Recognition of a Bacillales DNA replication protein by a nanobody

A proline, its nonpolar ring presented on a loop just past the end of a helix, was the landmark of a site otherwise rich in charged side chains. The site belonged to a DNA replication protein from Bacillales, and the binder was a nanobody. All structures and outcomes described here were computed, and none was checked by experiment.

Target sequence, possibly a single domain of the protein: MISSILDLSNHFECAQGCVDGFILDGWTARECVCQQQRRLNARLQHAMIPEEFERATFAQYRTETSVQANMLKCMQRYLNQFAELLPQQQNGFGFMAAYGESRLRELKGAARAQAKAQHNNFGLGKTHLQIAAAKELIRRGFAVFCISDVAFMDELSRARAYNDDGVAVSRLLESAIRSDVLVWDDIGKAKPSDYRLDMYYQIINERYKAKRPIIFSSNEDSETLSERIGDAAASRLLGMARGNTFTVEGKDFRLTGGERA

Starting nanobody: QVQLQESGGGLVQAGGSLRLSCAASGSKGSIDSMGWYRQAPGKQREFVAISRPDYTYYAGSVKGRFTISRDNAKNTVYLQMNSLEPEDTAVYYCNVRLGGDNYWGQGTQVTVSA

Predicted structure:
Amino acid sequence: MISSILDLSNHFECAQGCVDGFILDGWTARECVCQQQRRLNARLQHAMIPEEFERATFAQYRTETSVQANMLKCMQRYLNQFAELLPQQQNGFGFMAAYGESRLRELKGAARAQAKAQHNNFGLGKTHLQIAAAKELIRRGFAVFCISDVAFMDELSRARAYNDDGVAVSRLLESAIRSDVLVWDDIGKAKPSDYRLDMYYQIINERYKAKRPIIFSSNEDSETLSERIGDAAASRLLGMARGNTFTVEGKDFRLTGGERA
Amino acid sequence: QVQLQESGGGLVQAGGSLRLSCAASGSKGSIDSMGWYRQAPGKQREFVAISRPDYTYYAGSVKGRFTISRDNAKNTVYLQMNSLEPEDTAVYYCNVRLGGDNYWGQGTQVTVSA
Repeated sequence: MISSILDLSNHFECAQGCVDGFILDGWTARECVCQQQRRLNARLQHAMIPEEFERATFAQYRTETSVQANMLKCMQRYLNQFAELLPQQQNGFGFMAAYGESRLRELKGAARAQAKAQHNNFGLGKTHLQIAAAKELIRRGFAVFCISDVAFMDELSRARAYNDDGVAVSRLLESAIRSDVLVWDDIGKAKPSDYRLDMYYQIINERYKAKRPIIFSSNEDSETLSERIGDAAASRLLGMARGNTFTVEGKDFRLTGGERA
Repeated sequence: QVQLQESGGGLVQAGGSLRLSCAASGSKGSIDSMGWYRQAPGKQREFVAISRPDYTYYAGSVKGRFTISRDNAKNTVYLQMNSLEPEDTAVYYCNVRLGGDNYWGQGTQVTVSA
């Protein structure tokens, strides 16, 4: 069969007997029903979902604590409202810490251990929920692009050094700016630099102007995030997520997005 | 510049039907989504329905009564509204999303009398 010489994405065989997703009917060609699946597969491949999260779904998300149950509820509510939010400036979503990770680094000894115990926000599955949201939006026909902050900023730094007239940097920026939805995991984790601050601003400001939503998570709070990614970028990111920014902290869950638009 | 022409609004009795249409012209490139929103007097604009190439979605209040459809060759979206109720009375707005930008029609009045 045709699919036997192609990669796994081309193993799809249409039961309708179409030609590359089209049915020829006299003077016209019309789309085969399999074209929906072909487009879905392409969107999944383009989204750059990390391999360890390929099976992340809302059904697979563990809600062992009330914090996790609340996080799930908040994300599902956002997605239920997504079409309503989409044409608005305030169309984003965010998970943040109550006590930024940068503040923990300034503490020493017992004070640091106590603060970490009180403000533990690791292991809650923020990335799982972001990927589950990405997959749902892909199912809805949106072009989604997923990035991890450190990995993406490192890739931009490496691409800057290419002798290619900026082509690699431009392609990375285009993907992050022009996707329908950008999923940004652990924003603010990369070490700041003037170059990275410029990149944060360029991506976030362009998406802000075009009302292209960002679904983000950070282990920083609003003040420490501004220090890590720049005041203007943080202001725009948080402004886009107004009404849907949720502060997450170990035992305590605080809905800073309770005043929804 | 994208221009939207809406039609099909009017007065109808409860239980009746209307079909709205919205034609987009002047677009460069593929339209990402087309949809309908509505605003009743004294209320905020609310979502009604959206159509993307492989996806349709409805507000809970209209699901099962309204059907969105799209003619991509004509860049036209339709809203078939059946079993209309007085609470469906509103100005209905077409929305087109292209390249991340949102374009809005002028609105068409739908009035459902008891």

Residues are numbered sequentially along each chain, without an antibody numbering scheme. In the starting model the proline, Pro87, lay against the nanobody's framework residues Tyr37 and Trp104 and against Asn102 of CDR3, the third binding loop. Framework Phe47 covered the target's Ala83 and Glu84. CDR2 faced the target's Arg39 and Arg140, and CDR3 reached toward its Arg212. Each step introduced several mutations into the working design, the best nanobody up to that point.

The first step was S33T/D54S/Y57D. Asp54 in CDR2 rested on the target's Gln36 and formed salt bridges with Arg39 and Arg43. Tyr57, in the same loop, grazed the target's Asn80 and Ala83, and Ser33 in CDR1 had no lasting contact. The combination was predicted to be neutral and was not kept. Ser54 still lay against Gln36 but had lost the salt bridges, while Thr33 and Asp57 made no consistent contact. Either those bridges contributed little or another mutation offset their loss.

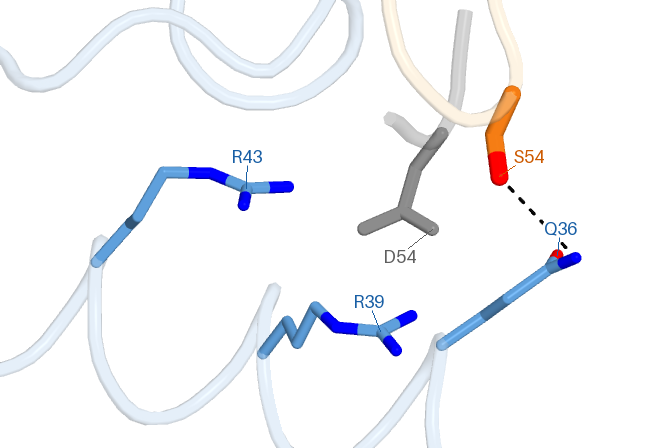
D54S beside target Gln36, Arg39 and Arg43, with the old side chain in gray, the new one in orange and target residues in blue. In every panel, a dashed line is a polar contact in that particular model; the discussion ignores those that don't recur across predictions.

D32R/R52I/N95V involved all three binding loops. Arg52 in CDR2 lay on the target's Phe142, hydrogen-bonded to the Gly141 backbone and paired with Asp180. The nanobody's Asp32, in CDR1, sat near that same negative charge, and Asn95 in CDR3 brushed Pro87. The variant was predicted to impair binding severely, and no reliable arrangement of the complex emerged. Isoleucine could supply neither the charge nor the side-chain hydrogen bond of Arg52, a loss that may have outweighed any relief of repulsion at position 32.

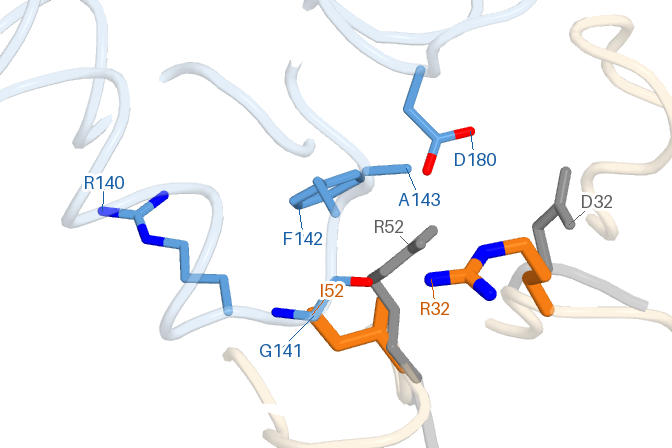
R52I and D32R superimposed on the working design's pose, near target Gly141, Phe142 and Asp180.

Next came Y55F/N95L/G100N. Tyr55 in CDR2 leaned on the target's Arg140 and hydrogen-bonded to it. In CDR3, Asn95 lay at the edge of Pro87, and Gly100 skimmed the target's Ala210 and Arg212. By the score this design was far inferior, and its placement was uncertain. Phenylalanine kept the ring but lacked the hydrogen-bonding hydroxyl, although either CDR3 mutation could equally have been responsible.

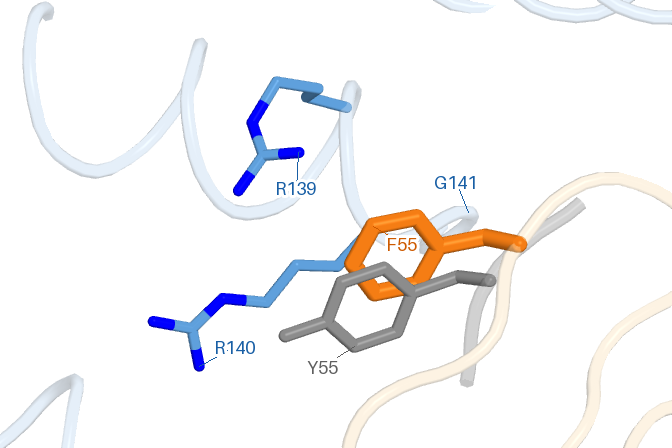
Y55F with target Arg139, Arg140 and Gly141.

Y55T/G100A exchanged the ring lying on Arg140 for a short, branched side chain and added a methyl group to the glycine near Arg212. The pair was expected to reduce affinity sharply. The model offered no dependable contacts, but threonine probably could not cover the arginine as tyrosine had, and alanine may have restricted the CDR3 backbone.

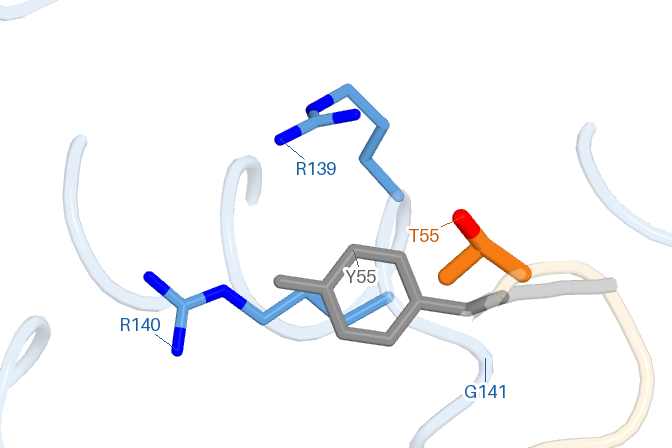
Y55T overlaid on the working design's pose, beside target Arg139, Arg140 and Gly141.

R97E/G100D/N102S was confined to CDR3. Arg97 lay along the target's Leu86 and hydrogen-bonded to the backbones of Leu86 and Lys211, while Gly100 bordered Arg212 and Asn102 rested on Pro87. These mutations were predicted to be strongly deleterious, leaving the complex poorly defined. A plausible cause was that glutamate, unlike arginine, cannot donate hydrogen bonds to backbone carbonyls.

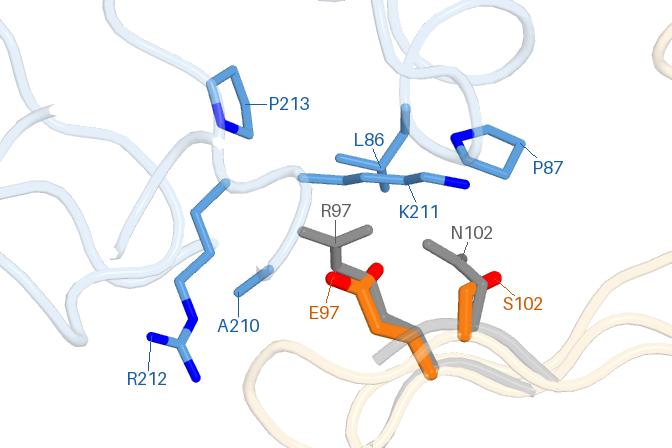
R97E and N102S placed on the working design's pose, with target Leu86, Pro87, Lys211 and Arg212.

In R52S/D54K/G100A, the residues replaced were the arginine paired with the target's Asp180, the aspartate paired with its Arg39 and Arg43, and the glycine beside its Arg212. Binding was predicted to weaken greatly, and the nanobody could not be positioned with confidence. Serine removed the reach and charge of Arg52, while lysine would have faced positive charges, so CDR2 probably lost its electrostatic match.

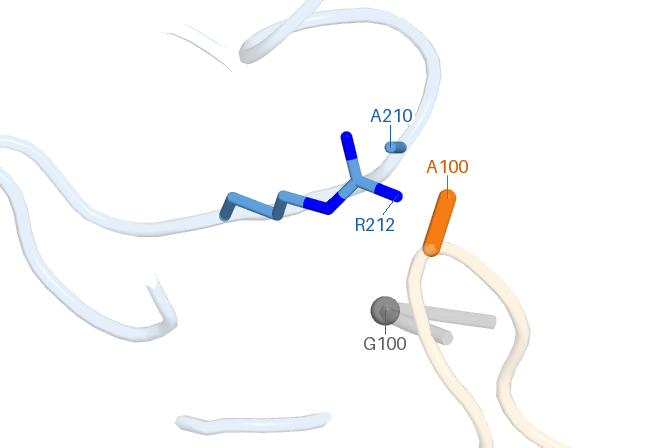
G100A superimposed on the working design's pose, near target Ala210 and Arg212.

T56I/Y57E altered adjacent CDR2 residues, of which Thr56 had no persistent contact and Tyr57 only grazed Asn80 and Ala83. This step was predicted to improve binding greatly, and the variant became the working design. Ile56 also lacked a steady partner, and Glu57 lightly touched Asn80, Ala83 and now Arg140. Elsewhere, Asp54 lost its bridge to Arg43, and Arg97 its hydrogen bond to Leu86. The contacts thus did not explain the gain. Glutamate may have approached the positive Arg140 more closely than the shorter aspartate tried earlier, or isoleucine may have steadied the loop.

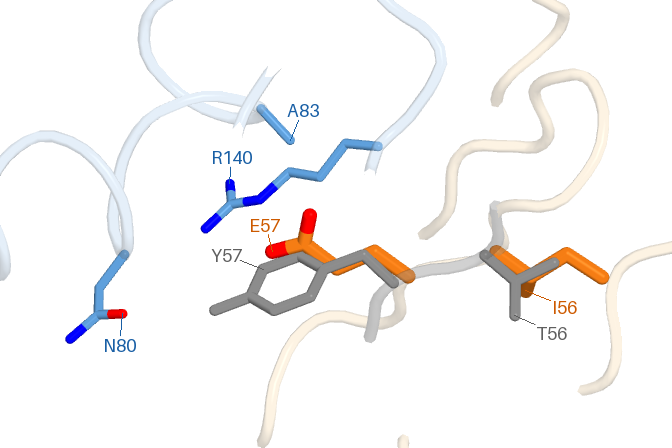
Y57E and T56I with target Asn80, Ala83 and Arg140.

On this new background, Y55E/G99E replaced the tyrosine resting on Arg140 and a CDR3 glycine whose backbone hydrogen-bonded to the target's Arg178 and Arg212. Affinity was expected to fall steeply, and no trustworthy binding geometry was found. Both glutamates would have been near arginines, which suggested that opposite charge alone could not make up for a lost ring or a disturbed loop.

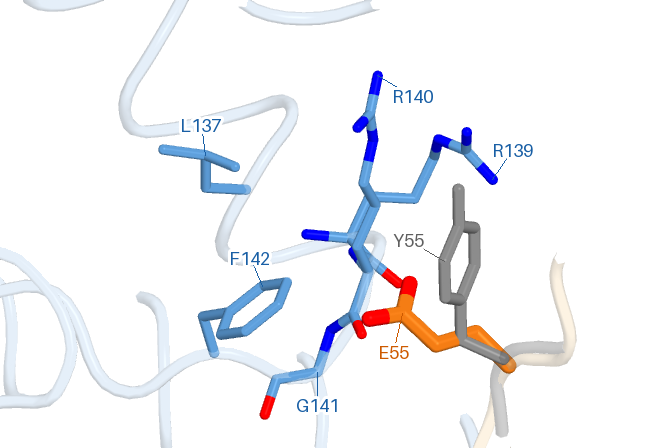
Y55E overlaid on the working design's pose, among target Leu137, Arg139, Arg140 and Phe142.

S33T/E57Y/G99D changed the noncontacting Ser33, returned tyrosine to the position where Glu57 brushed Asn80, Ala83 and Arg140, and replaced the glycine bonded to Arg178 and Arg212. The result was much inferior by the score. Thr33 remained without a partner, Tyr57 settled against Ala83, and the Asp99 backbone kept only the bond to Arg212. Loss of Glu57 was a reasonable suspect, given the earlier gain, though the mutations were not tested separately.

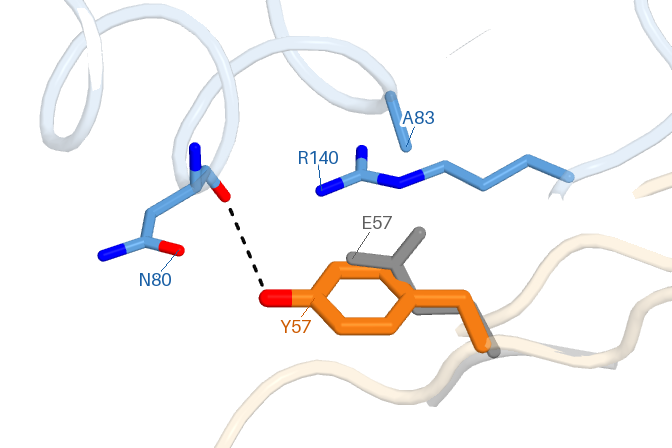
E57Y beside target Asn80, Ala83 and Arg140.

With Y55D/G99E, aspartate took the place of the ring on Arg140, and glutamate that of the glycine next to Arg178 and Arg212. A large impairment of binding was predicted, with no well-defined complex. Aspartate offered even less packing surface than glutamate at position 55, but both acidic variants also carried G99E, which may have shared the blame.

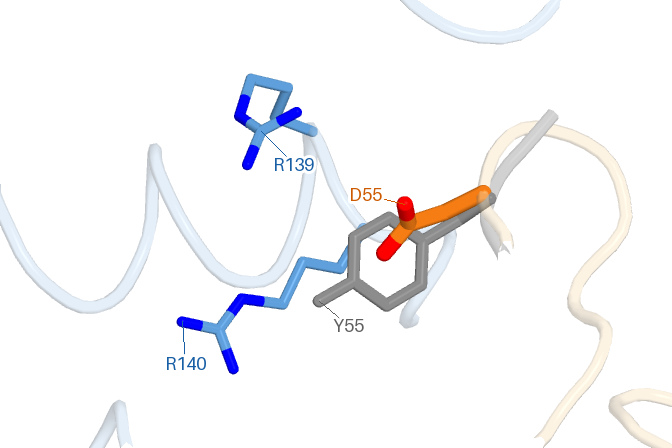
Y55D placed on the working design's pose, next to target Arg139 and Arg140.

P53H/Y55P shifted a proline within CDR2, where Pro53 had made glancing contact with the target's Arg39 and Tyr55 had covered Arg140. The exchange was predicted to be highly deleterious, and the resulting pose was unreliable. Because proline constrains the backbone, moving it may have reshaped the loop as well as removing the aromatic surface.

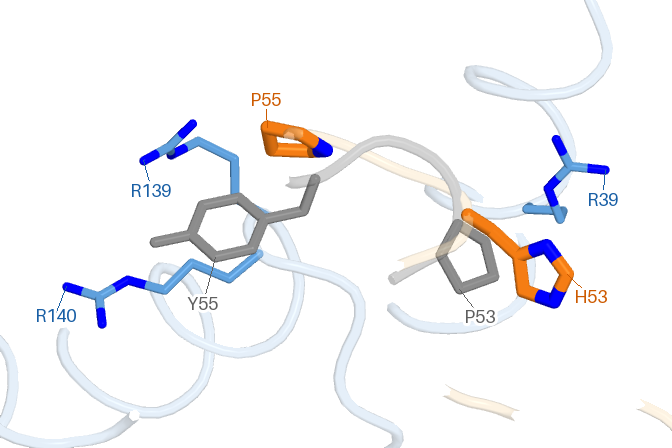
Y55P and P53H with target Arg39, Arg139 and Arg140.

D54G/Y55R/N102G replaced the aspartate engaged with Gln36 and Arg39, the tyrosine on Arg140 and the asparagine on Pro87. Together these mutations were predicted to weaken binding drastically. New contacts could not be assigned. Arg55 would have brought a positive charge up to Arg140, and the glycines probably cost both packing and loop rigidity.

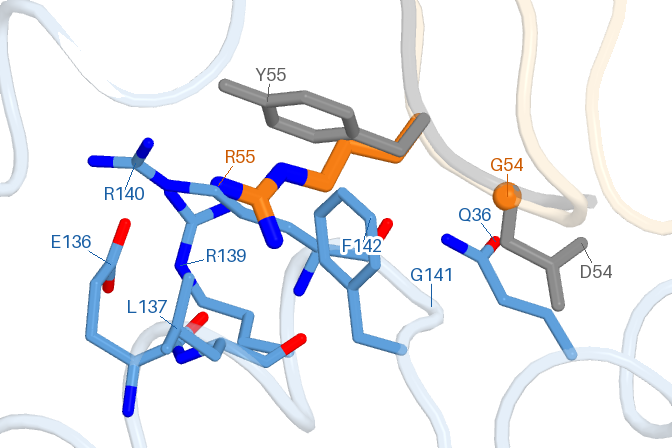
Y55R and D54G superimposed on the working design's pose, near target Gln36, Glu136, Arg139 and Arg140.

K28S/G99D/N102Q followed. Lys28 in CDR1 had no regular contact, Gly99 bonded through its backbone to Arg178 and Arg212, and Asn102 lay on Pro87. The variant was expected to enhance affinity and was adopted as the working design. Ser28 had no steady partner, Gln102 stayed on the proline, and the Asp99 backbone bonded to Arg178. In this model the nanobody's Gly100 backbone bonded to Arg212, and its unchanged Asp101 formed salt bridges with both arginines. A more negative nanobody and a slightly resettled CDR3 may have suited this basic patch. Asp99 was evidently tolerable, which cast more suspicion on E57Y in the earlier step that included both.

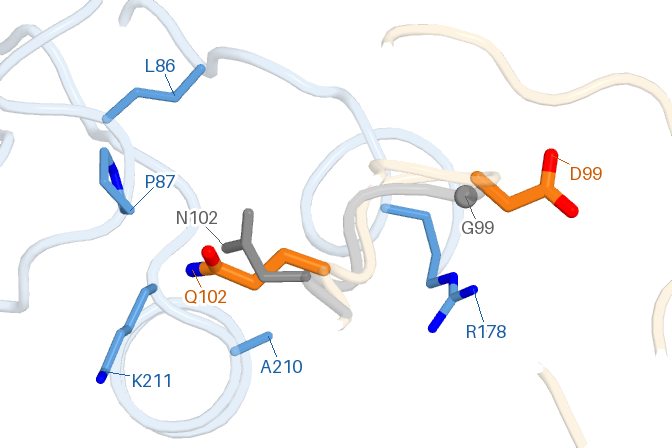
N102Q and G99D with target Leu86, Pro87, Arg178 and Lys211.

R52F/D54A/D99E was then applied. Arg52 now hydrogen-bonded to the Arg140 backbone while lying on Phe142, Asp54 engaged Gln36 and bridged to Arg39, and Asp99 bonded to Arg178. The score placed this variant far below the working design, and its orientation on the target was unresolved. Phenylalanine might have packed against Phe142, but neither it nor alanine could reproduce the polar side-chain contacts. Glu99 may also have contributed.

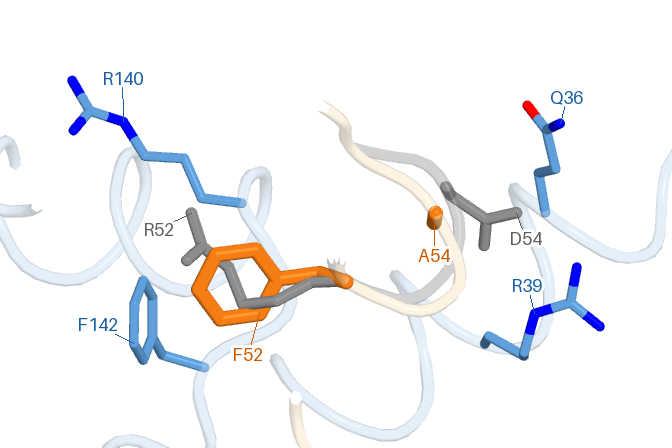
R52F and D54A overlaid on the working design's pose, with target Gln36, Arg39, Arg140 and Phe142.

R97K/D99N/D101S changed the arginine lying along Leu86, the aspartate whose backbone bonded to Arg178, and the aspartate bridging Arg178 and Arg212. It was predicted to impair binding substantially. Lys97 formed a salt bridge with the target's Asp180 instead of resting on Leu86, while Asn99 only skimmed the two arginines and Ser101 scarcely reached Arg212. The new ion pair apparently did not compensate for the lost packing and acidic groups.

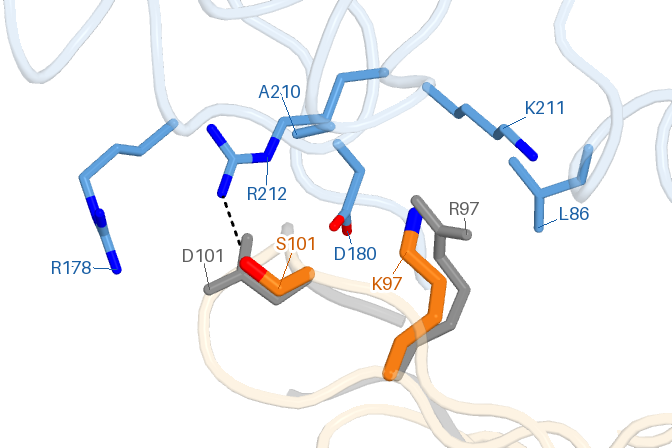
R97K and D101S among target Leu86, Arg178, Asp180 and Arg212.

The best design overall carried K28S/T56I/Y57E/G99D/N102Q. It was far superior to the starting nanobody by the score, and its interface was predicted with confidence.

Final nanobody: QVQLQESGGGLVQAGGSLRLSCAASGSSGSIDSMGWYRQAPGKQREFVAISRPDYIEYAGSVKGRFTISRDNAKNTVYLQMNSLEPEDTAVYYCNVRLDGDQYWGQGTQVTVSA

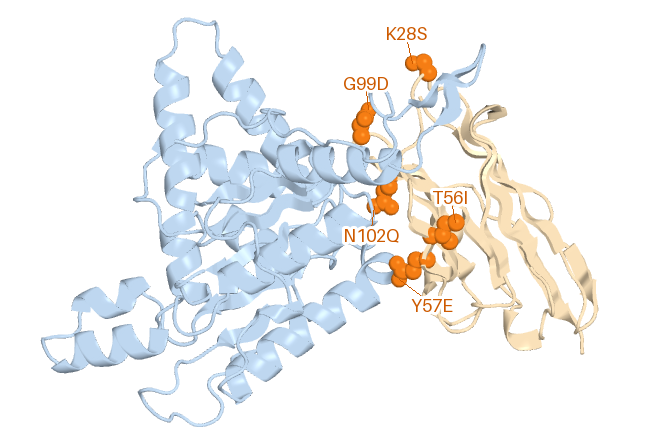
The whole final complex, with the target in pale blue, the nanobody in pale orange and side chains that differ from the start as orange spheres.

The predictions favored a binder that enclosed the target's Pro87 and met the surrounding arginines with well-placed acids. On the nanobody, Tyr37, Trp104 and Gln102 covered the proline, and Phe47 the adjoining helix, although those framework aromatics were never varied. CDR2 fared best with arginine at 52 against Phe142, tyrosine at 55 on Arg140, and Ile56 together with Glu57. Aspartate at 54 complemented Arg39, though serine was tolerated in one combination. In CDR3 the preferred pattern was arginine at 97 along Leu86, glycine at 100, and aspartates at 99 and 101 beside Arg178 and Arg212.

The predictions disfavored every variant that replaced the nanobody's Arg52, Tyr55, Arg97, Gly100 or Asp101, or put glutamate at 99. Since these mutations always came with others, their individual costs remained uncertain. Added negative charge appeared useful only when the existing aromatic and arginine contacts were left in place.